User: The target is a bacterial glucosamine-6-phosphate deaminase: MEVIIFETPEKVFDETAARIINLIQKKRNAVLGLATGRTMEGVYQRLVAAYQAGKVDFSGVTTFNLDEYLGLDPADPRSFRAYMERHLFSRVNLNPERTFIPRSRPEDVAAECRRYEALIKEKGGIDLQLLGIGRDGHIGFNEPSSSLAARTRIKTLTDETLLDNFGTLEAPRFAITLGIGTILEAREIILLAFGEKKAEAIAWMVEGPVSASCPASALQLHPVVRVIIDEAAASRLQRKDYYLWVWRHKKQAEELSFTLASSQPGDKPEDP

The starting nanobody is: EVQLVESGGGLVQAGGSLRLSCVASGITVEDNEIAWYRQPPGNERDWVATIQFGIPSYADSVKGRFTVSRDNAKNTLYLQMNSLEPEDTATYYCWDNDDPIWGQGTLVTVSS

Here is the predicted structure of the unmutated complex.
């Protein structure tokens, strides 16, 4: 994992948005894996601003969200469809026929899960998956004890999740979520987190054992993961000085890889 | 502290009208997404109407009969309910999406 630590959440949003914009500029038909939550809002604000400034064109982009509640009207503000419309989809030139979220009211939930999986494959797989992390180390609705090889499936939500997300237990009890196995098929993963409440989960994800007790720890198995966090979320990392050292020398390391690996003028190292 | 206080509920005959109010404090109705929900007796809460960026949206079951609006000076969200039906009987809530906070609700009973 590449661990990138900034002083503020704003710099985390800037770096994440810049990497998304760069991907779209290199691949106009990029396939993005998207997430919801307050963690993502600063990223989406920057993508909207870049679109309004004429710096990025979303018309060829395809998107896949991690999850959706079962039973909600898609226009219900509590739905992740409505969330994405408010924060991104209605604010940029994304094609409405290529902004995919699991259906909230499918006739057959198992068939919808298979349809969603097949659709990701049909669109060529996810190029970049955005992730947040829960305080308990969950990603999407893959809570502790979830199989690290699971596919897209139905999940039963905890009372804590209902209270956190809806403010009441009179709320949707079930959701469809991408499994960890499905998430790990993305070509690249960016996980972002802020604040001290995330610090224990981040420390386990980066430095702890791979375990179903921390579902995000499965990201250690992926070849291309960037963990982009603020100082508060990094506060429990034991090897923080090493991660900062690696980041400071990122440009130099990329120049060496380019010089040693290629003589072709068009080849470029990864951005820092 | 964010607080939402609903009022204007009551007993009304089918075909009648009511206007509900949701007074916000700790947040502004202009800068936040605050929506109307309803909970029929023995059922889950259902979305009714939202106003976002000055643009209203409605659940299919209330389109053409209900109108959502806001008064930024009074920090108040309104729900005008016309052509009421017995199926509209519910406790009506406003809800702030950014901080999942509910009001205490106001009861609307529509008699046939």
């Amino acid at each position: 994992m590449e661990v990138i630590i900034f002083e503020t959440p704003e710099k985390v949003f800037d770096e994440t948005a810049a990497r998304i914009i760069n991907l779209i500029q290199k691949k106009r038909n990029a396939v993005l894996g998207l997430a919801t939550g307050r963690t993502m809002e600063g990223v989406y604000q920057r993508l909207v601003a870049a679109y309004q400034a004429g710096k990025v064109d979303f018309s060829g982009v395809t998107t896949f969200n991690l999850d959706e509640y079962l039973g909600l009207d898609p226009a219900d503000p509590r739905s992740f469809r409505a969330y994405m419309e408010r924060h991104l989809f209605s604010r940029v030139n994304l094609n409405p026929e290529r902004t995919f979220i699991p259906r909230s009211r499918p006739e057959d939930v198992a068939a919808e899960c298979r349809r969603y999986e097949a659709l990701i494959k049909e669109k060529g797989g996810i190029d970049l998956q955005l992730l947040g992390i829960g305080r308990d180390g969950h990603i999407g609705f893959n809570e502790p004890s979830s199989s690290l090889a699971a596919r897209t499936r139905i999940k039963t939500l905890t009372d804590e999740t209902l209270l956190d997300n809806f403010g009441t237990l009179e709320a949707p009890r079930f959701a469809i979520t991408l499994g960890i196995g499905t998430i790990l098929e993305a070509r690249e993963i960016i996980l972002l987190a802020f604040g001290e409440k995330k610090a224990e989960a981040i420390a386990w994800m980066v430095e702890g054992p791979v375990s179903a007790s921390c579902p995000a720890s499965a990201l250690q198995l992926h070849p291309v993961v960037r963990v982009i966090i603020d100082e508060a979320a990094a506060s429990r990392l034991q090897r923080k000085d090493y991660y900062l050292w690696v980041w400071r020398h990122k440009k130099q390391a990329e120049e060496l890889s380019f010089t040693l690996a290629s003589s072709q003028p068009g080849d470029k190292p990864e951005d820092p | 502290e964010v607080q939402l206080v609903e009022s204007g509920g009551g007993l009304v005959q089918a075909g009648g009208s009511l206007r509900l109010s949701c007074v916000a404090s700790g947040i502004t109705v202009e800068d936040n997404e605050i929506a109307w929900y309803r909970q029929p007796p023995g059922n889950e809460r259902d979305w009714v109407a939202t106003i976002q960026f000055g643009i209203p949206s409605y659940a299919d079951s209330v389109k053409g009969r209900f109108t959502v609006s806001r008064d930024n000076a009074k920090n108040t969200l309104y729900l005008q309910m016309n052509s009421l039906e017995p199926e509209d009987t519910a406790t009506y809530y406003c809800w702030d999406n950014d901080d999942p906070i509910w009001g205490q609700g106001t009861l609307v009973t529509v008699s046939s």

Which site are we looking at?

Model: A patch formed by target loop residues D73, A75 to R78, G167, T168 and E170 to P172, with helical R86 and L163 to F166. Every structure and outcome here is predicted, not measured. Numbering is sequential along each chain, with no antibody scheme. The starting nanobody has no reliable modelled pose.

User: What does P100I in the binder's CDR3 do?

Model: It comes out behind in the prediction. Isoleucine frees the backbone from proline's ring, but neither version docks convincingly, so contacts offer no explanation.

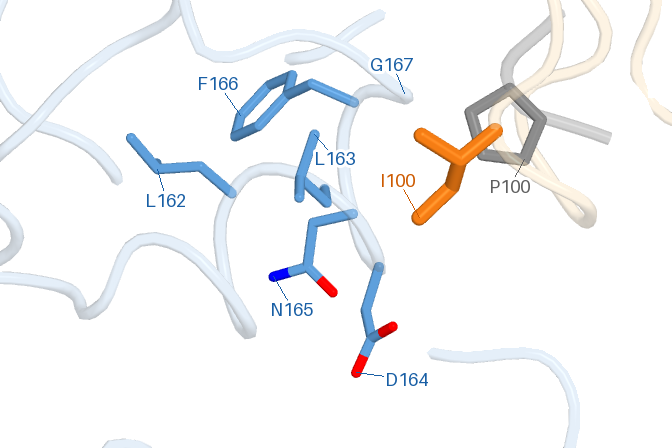
P100I near target N165 and F166, with the old side chain gray, the new one orange and target residues blue. These views use one predicted model apiece and draw its polar contacts as dashes; the text follows the consensus of the predictions, so the two can differ.

User: How about T50K in CDR2 with N97Q in CDR3?

Model: Predicted affinity falls. Both side chains lengthen and one gains a positive charge, but the pose stays uncertain and neither change can be singled out.

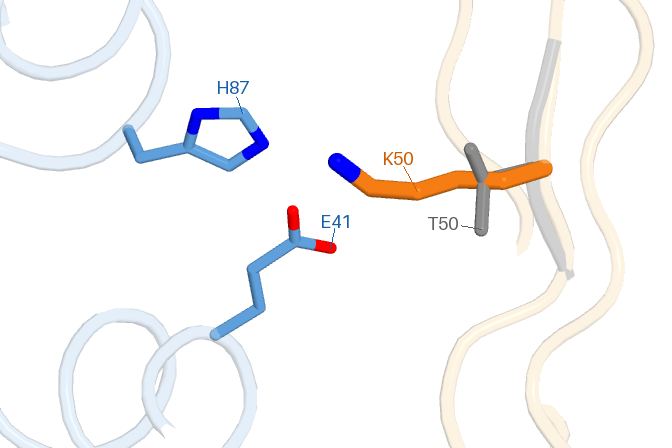
T50K near target E41 and H87, with the old binder overlaid on the new pose.

User: And W95D with D99Y, both in CDR3?

Model: This candidate is predicted to bind more weakly. An aromatic residue and an acid effectively trade places, again without a dependable pose to interpret. The starting design remains the parent sequence.

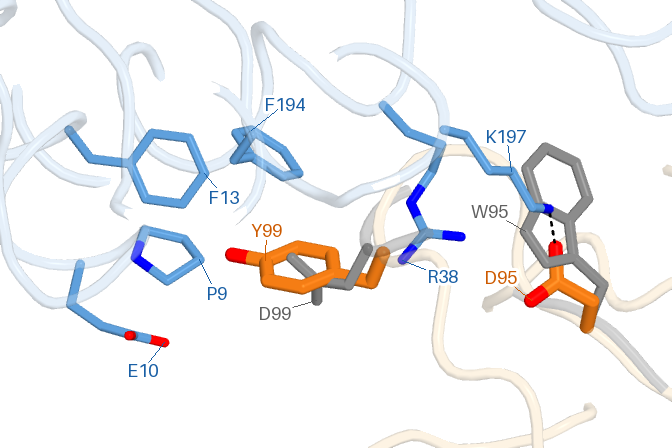
W95D and D99Y with target F13, R38 and F194, the old binder overlaid on the new pose.

User: What about F53N in CDR2 with D98F in CDR3?

Model: The pair is predicted to boost binding and becomes the parent sequence. A credible pose appears, in which binder F98 lies against target R38 and forms a backbone hydrogen bond to it. N53 makes no lasting target contact, though it could matter indirectly, so the credit stays shared.

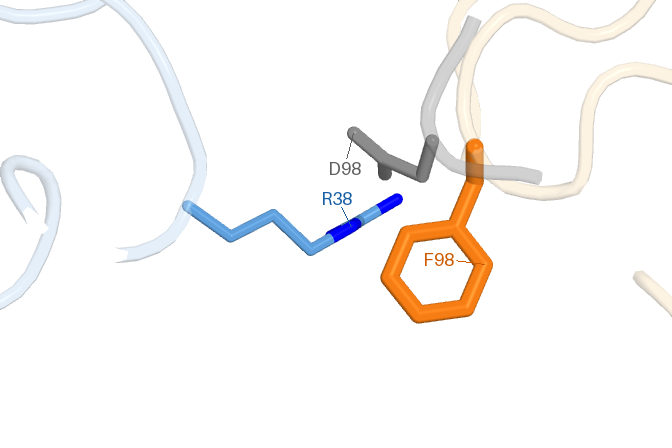
D98F beside target R38.

User: What if that position then gets F98L?

Model: Predicted affinity is essentially level, and the parent sequence keeps F98. Leucine loses the packing against target R38 but retains the backbone hydrogen bond, suggesting the ring adds little.

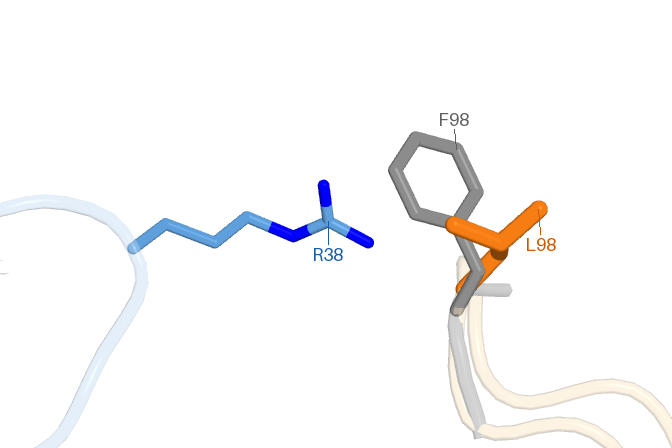
F98L beside target R38.

User: How does Y58L in CDR2 fare with P100I?

Model: It comes out far behind in the prediction. In the parent sequence, P100 rests on target F166, while Y58 has no consistent target contact. The candidate has no reliable pose, and either change could be responsible.

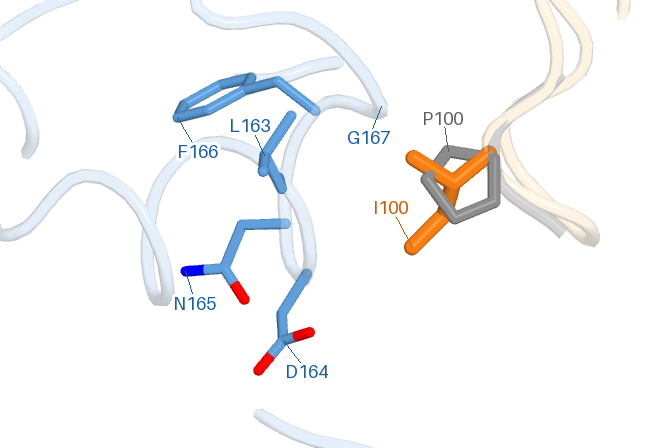
P100I near target N165 and F166, with the variant overlaid on the earlier pose.

User: And A35K in CDR1 with T50Q?

Model: They are predicted to diminish binding sharply. Binder A35 just grazes target P77, and T50 packs against it. Longer polar side chains may crowd that proline, and lysine would bring positive charge near target R78, but the pose becomes too uncertain to confirm this.

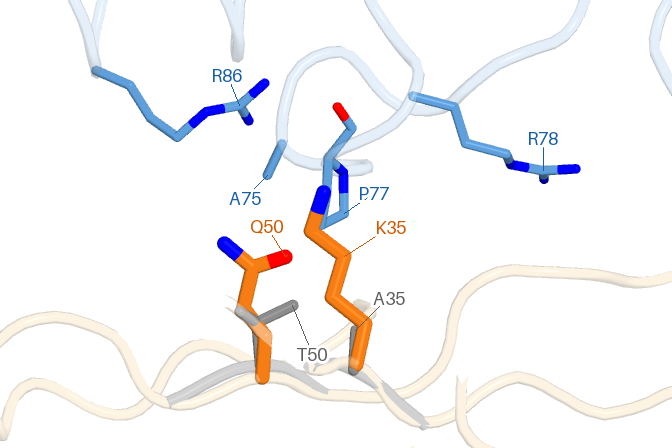
A35K and T50Q around target P77 and R78, with the variant overlaid on the earlier pose.

User: What happens with E33Y in CDR1 plus W95D?

Model: Predicted affinity falls steeply, and no convincing pose remains. Binder E33 packs against target P77 and R86 and forms a salt bridge with R86. Binder W95 covers target P77 and R78 and hydrogen-bonds to the backbone of F166. Tyrosine cannot make the salt bridge, and aspartate lacks tryptophan's broad surface, but their effects cannot be separated.

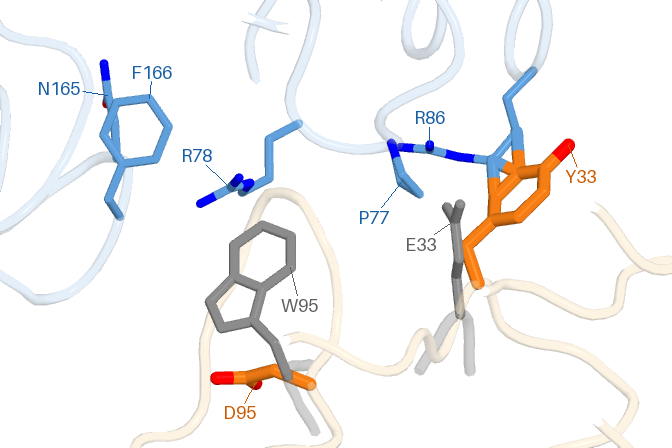
E33Y and W95D with target P77, R78, R86 and F166.

User: What about two valines, A35V and W95V?

Model: This candidate is predicted to bind much more weakly, with no settled pose. Valine adds bulk where binder A35 skims target P77, and offers neither the reach nor the side-chain hydrogen bond of W95. Hydrophobicity alone seems insufficient for this pair of positions.

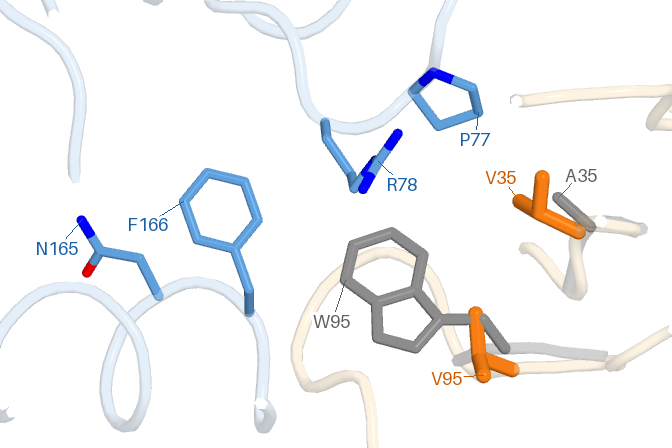
A35V and W95V near target P77, R78 and F166, with the variant overlaid on the earlier pose.

User: What does Q52D in CDR2 do?

Model: It is predicted to diminish binding. Binder Q52 lies against target R86, and with aspartate the pose becomes unreliable. An acid might seem a natural partner for arginine, but the shorter side chain may lose the packing without reaching a salt bridge.

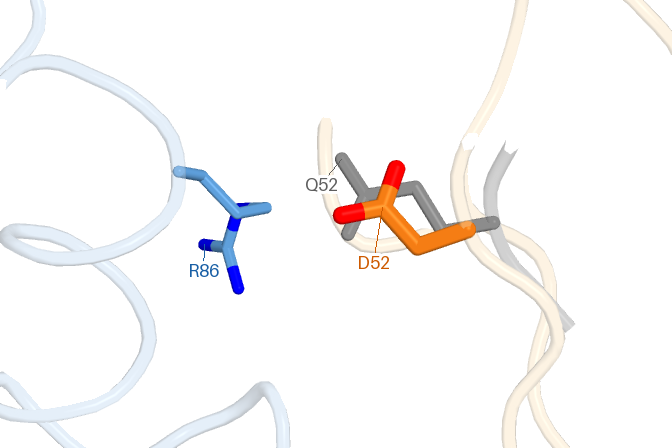
Q52D beside target R86.

User: And E33T on its own?

Model: Predicted affinity rises, and T33 joins the parent sequence. Threonine gives up the salt bridge to target R86 while still packing against P77 and R86. The charge pair is evidently dispensable in the model, and a compact side chain may fit there more easily than flexible glutamate.

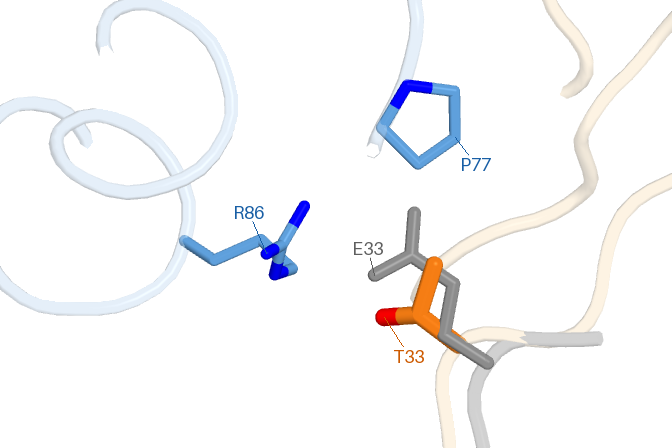
E33T beside target P77 and R86.

User: How do W95L and F98Y do together?

Model: They come out well behind in the prediction. In the parent sequence, W95 packs against target P77 and R78, and F98 keeps its backbone hydrogen bond to R38. The candidate has no dependable pose. Since position 98 tolerates leucine earlier, losing tryptophan is the likelier cause, though the new tyrosine hydroxyl could also interfere.

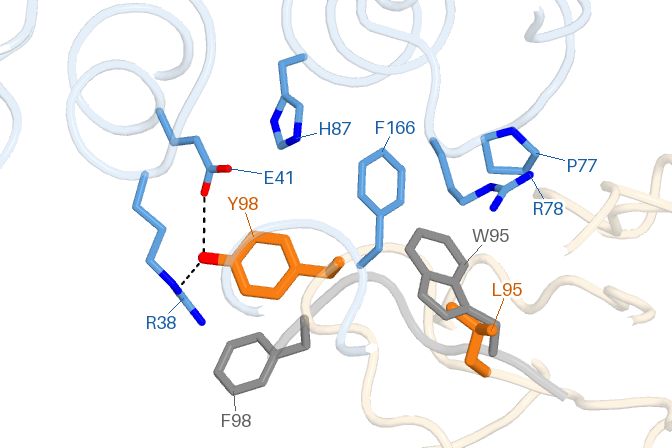
W95L and F98Y with target R38, P77, R78 and F166.

User: What about N32H in CDR1?

Model: Predicted binding is about unchanged, so the parent sequence keeps N32. Neither side chain touches the target consistently, which fits a position outside the interface.

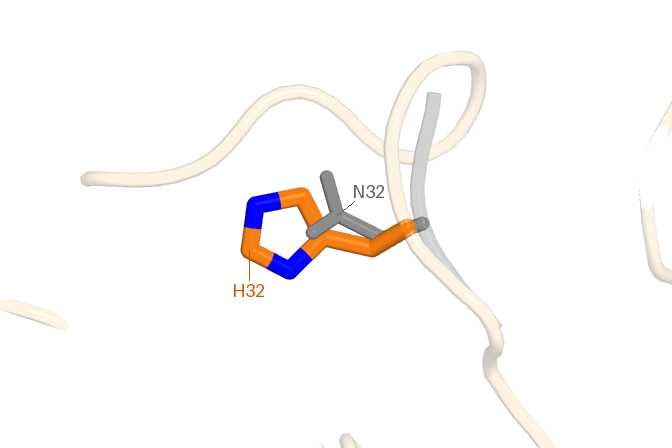
N32H, with no target residue close enough to draw.

User: And A35L with P100S?

Model: The pair is predicted to bind far more weakly, and the pose is no longer trustworthy. Leucine may be too large where binder A35 brushes target P77, while small, polar serine offers target F166 less hydrophobic surface than proline. Either could account for the result.

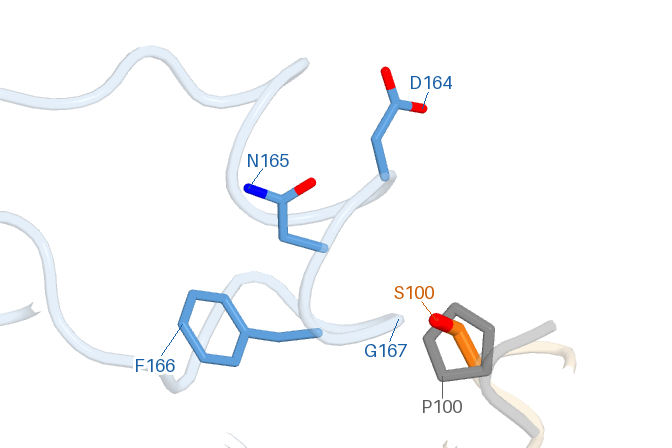
P100S near target N165 and F166, with the variant overlaid on the earlier pose.

User: What about F98D with P100I?

Model: Predicted affinity rises sharply, and both changes are kept. Restoring aspartate at binder position 98 gives up the hydrogen bond to target R38, with no steady replacement. I100 packs against target N165 as well as F166, plausibly because its branched side chain covers more of that helix than proline does. Elsewhere, binder W95 leaves target P77 and packs against F166, and framework E44 gains contact with target E170 and A171.

This suggests an adjusted fit across the interface, which neither change can claim alone. P100I also appears in candidates that fall behind, so its value seems to depend on the surrounding sequence.

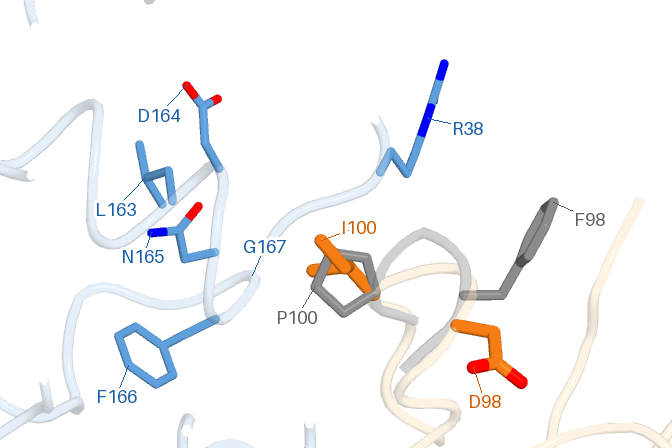
F98D and P100I with target R38, N165 and F166.

User: Which design is best overall?

Model: That one, carrying E33T, F53N and P100I relative to the start. It has a confidently modelled interface and comes out far ahead of the starting nanobody in the prediction.

Its sequence is: EVQLVESGGGLVQAGGSLRLSCVASGITVEDNTIAWYRQPPGNERDWVATIQNGIPSYADSVKGRFTVSRDNAKNTLYLQMNSLEPEDTATYYCWDNDDIIWGQGTLVTVSS

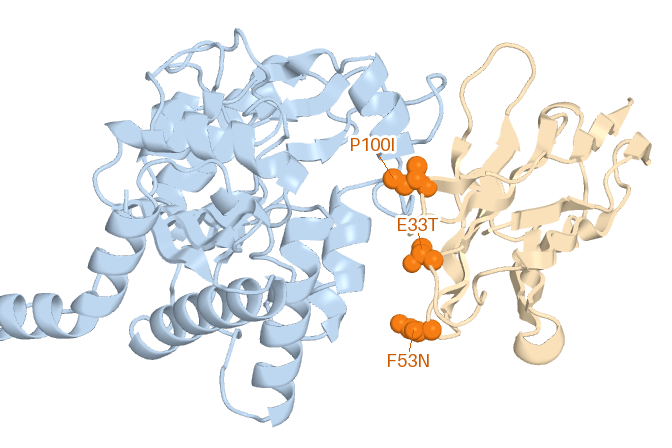
The whole final complex, with the target pale blue, the binder pale orange and side chains that differ from the start as orange spheres.

User: So what does this target want from a binder?

Model: The predictions favor close packing around target P77 and F166. Binder T33, W47, T50 and N97 surround P77, while T33 and Q52 meet R86. Compact threonine suits position 33, and neutral glutamine does better than aspartate at 52. Near target F166, the favored design has a large aromatic at 95, also reaching R78, and a branched hydrophobic residue at 100.

The framework supplies much of the remaining interface, although no candidate tests it. Binder Y37 hydrogen-bonds to target D76 and R78, Q39 to E170, and W102 to the backbone of F166. Binder R45 makes a backbone hydrogen bond to target R78, W47 extends over D73, A75 and D76, and E44 rests on E170 and A171.

The predictions lean against replacing binder W95, enlarging A35 or putting long polar residues at 50, though that evidence all comes from paired changes. They also give little reason to chase target R38 or a salt bridge with R86, since the favored design does without both.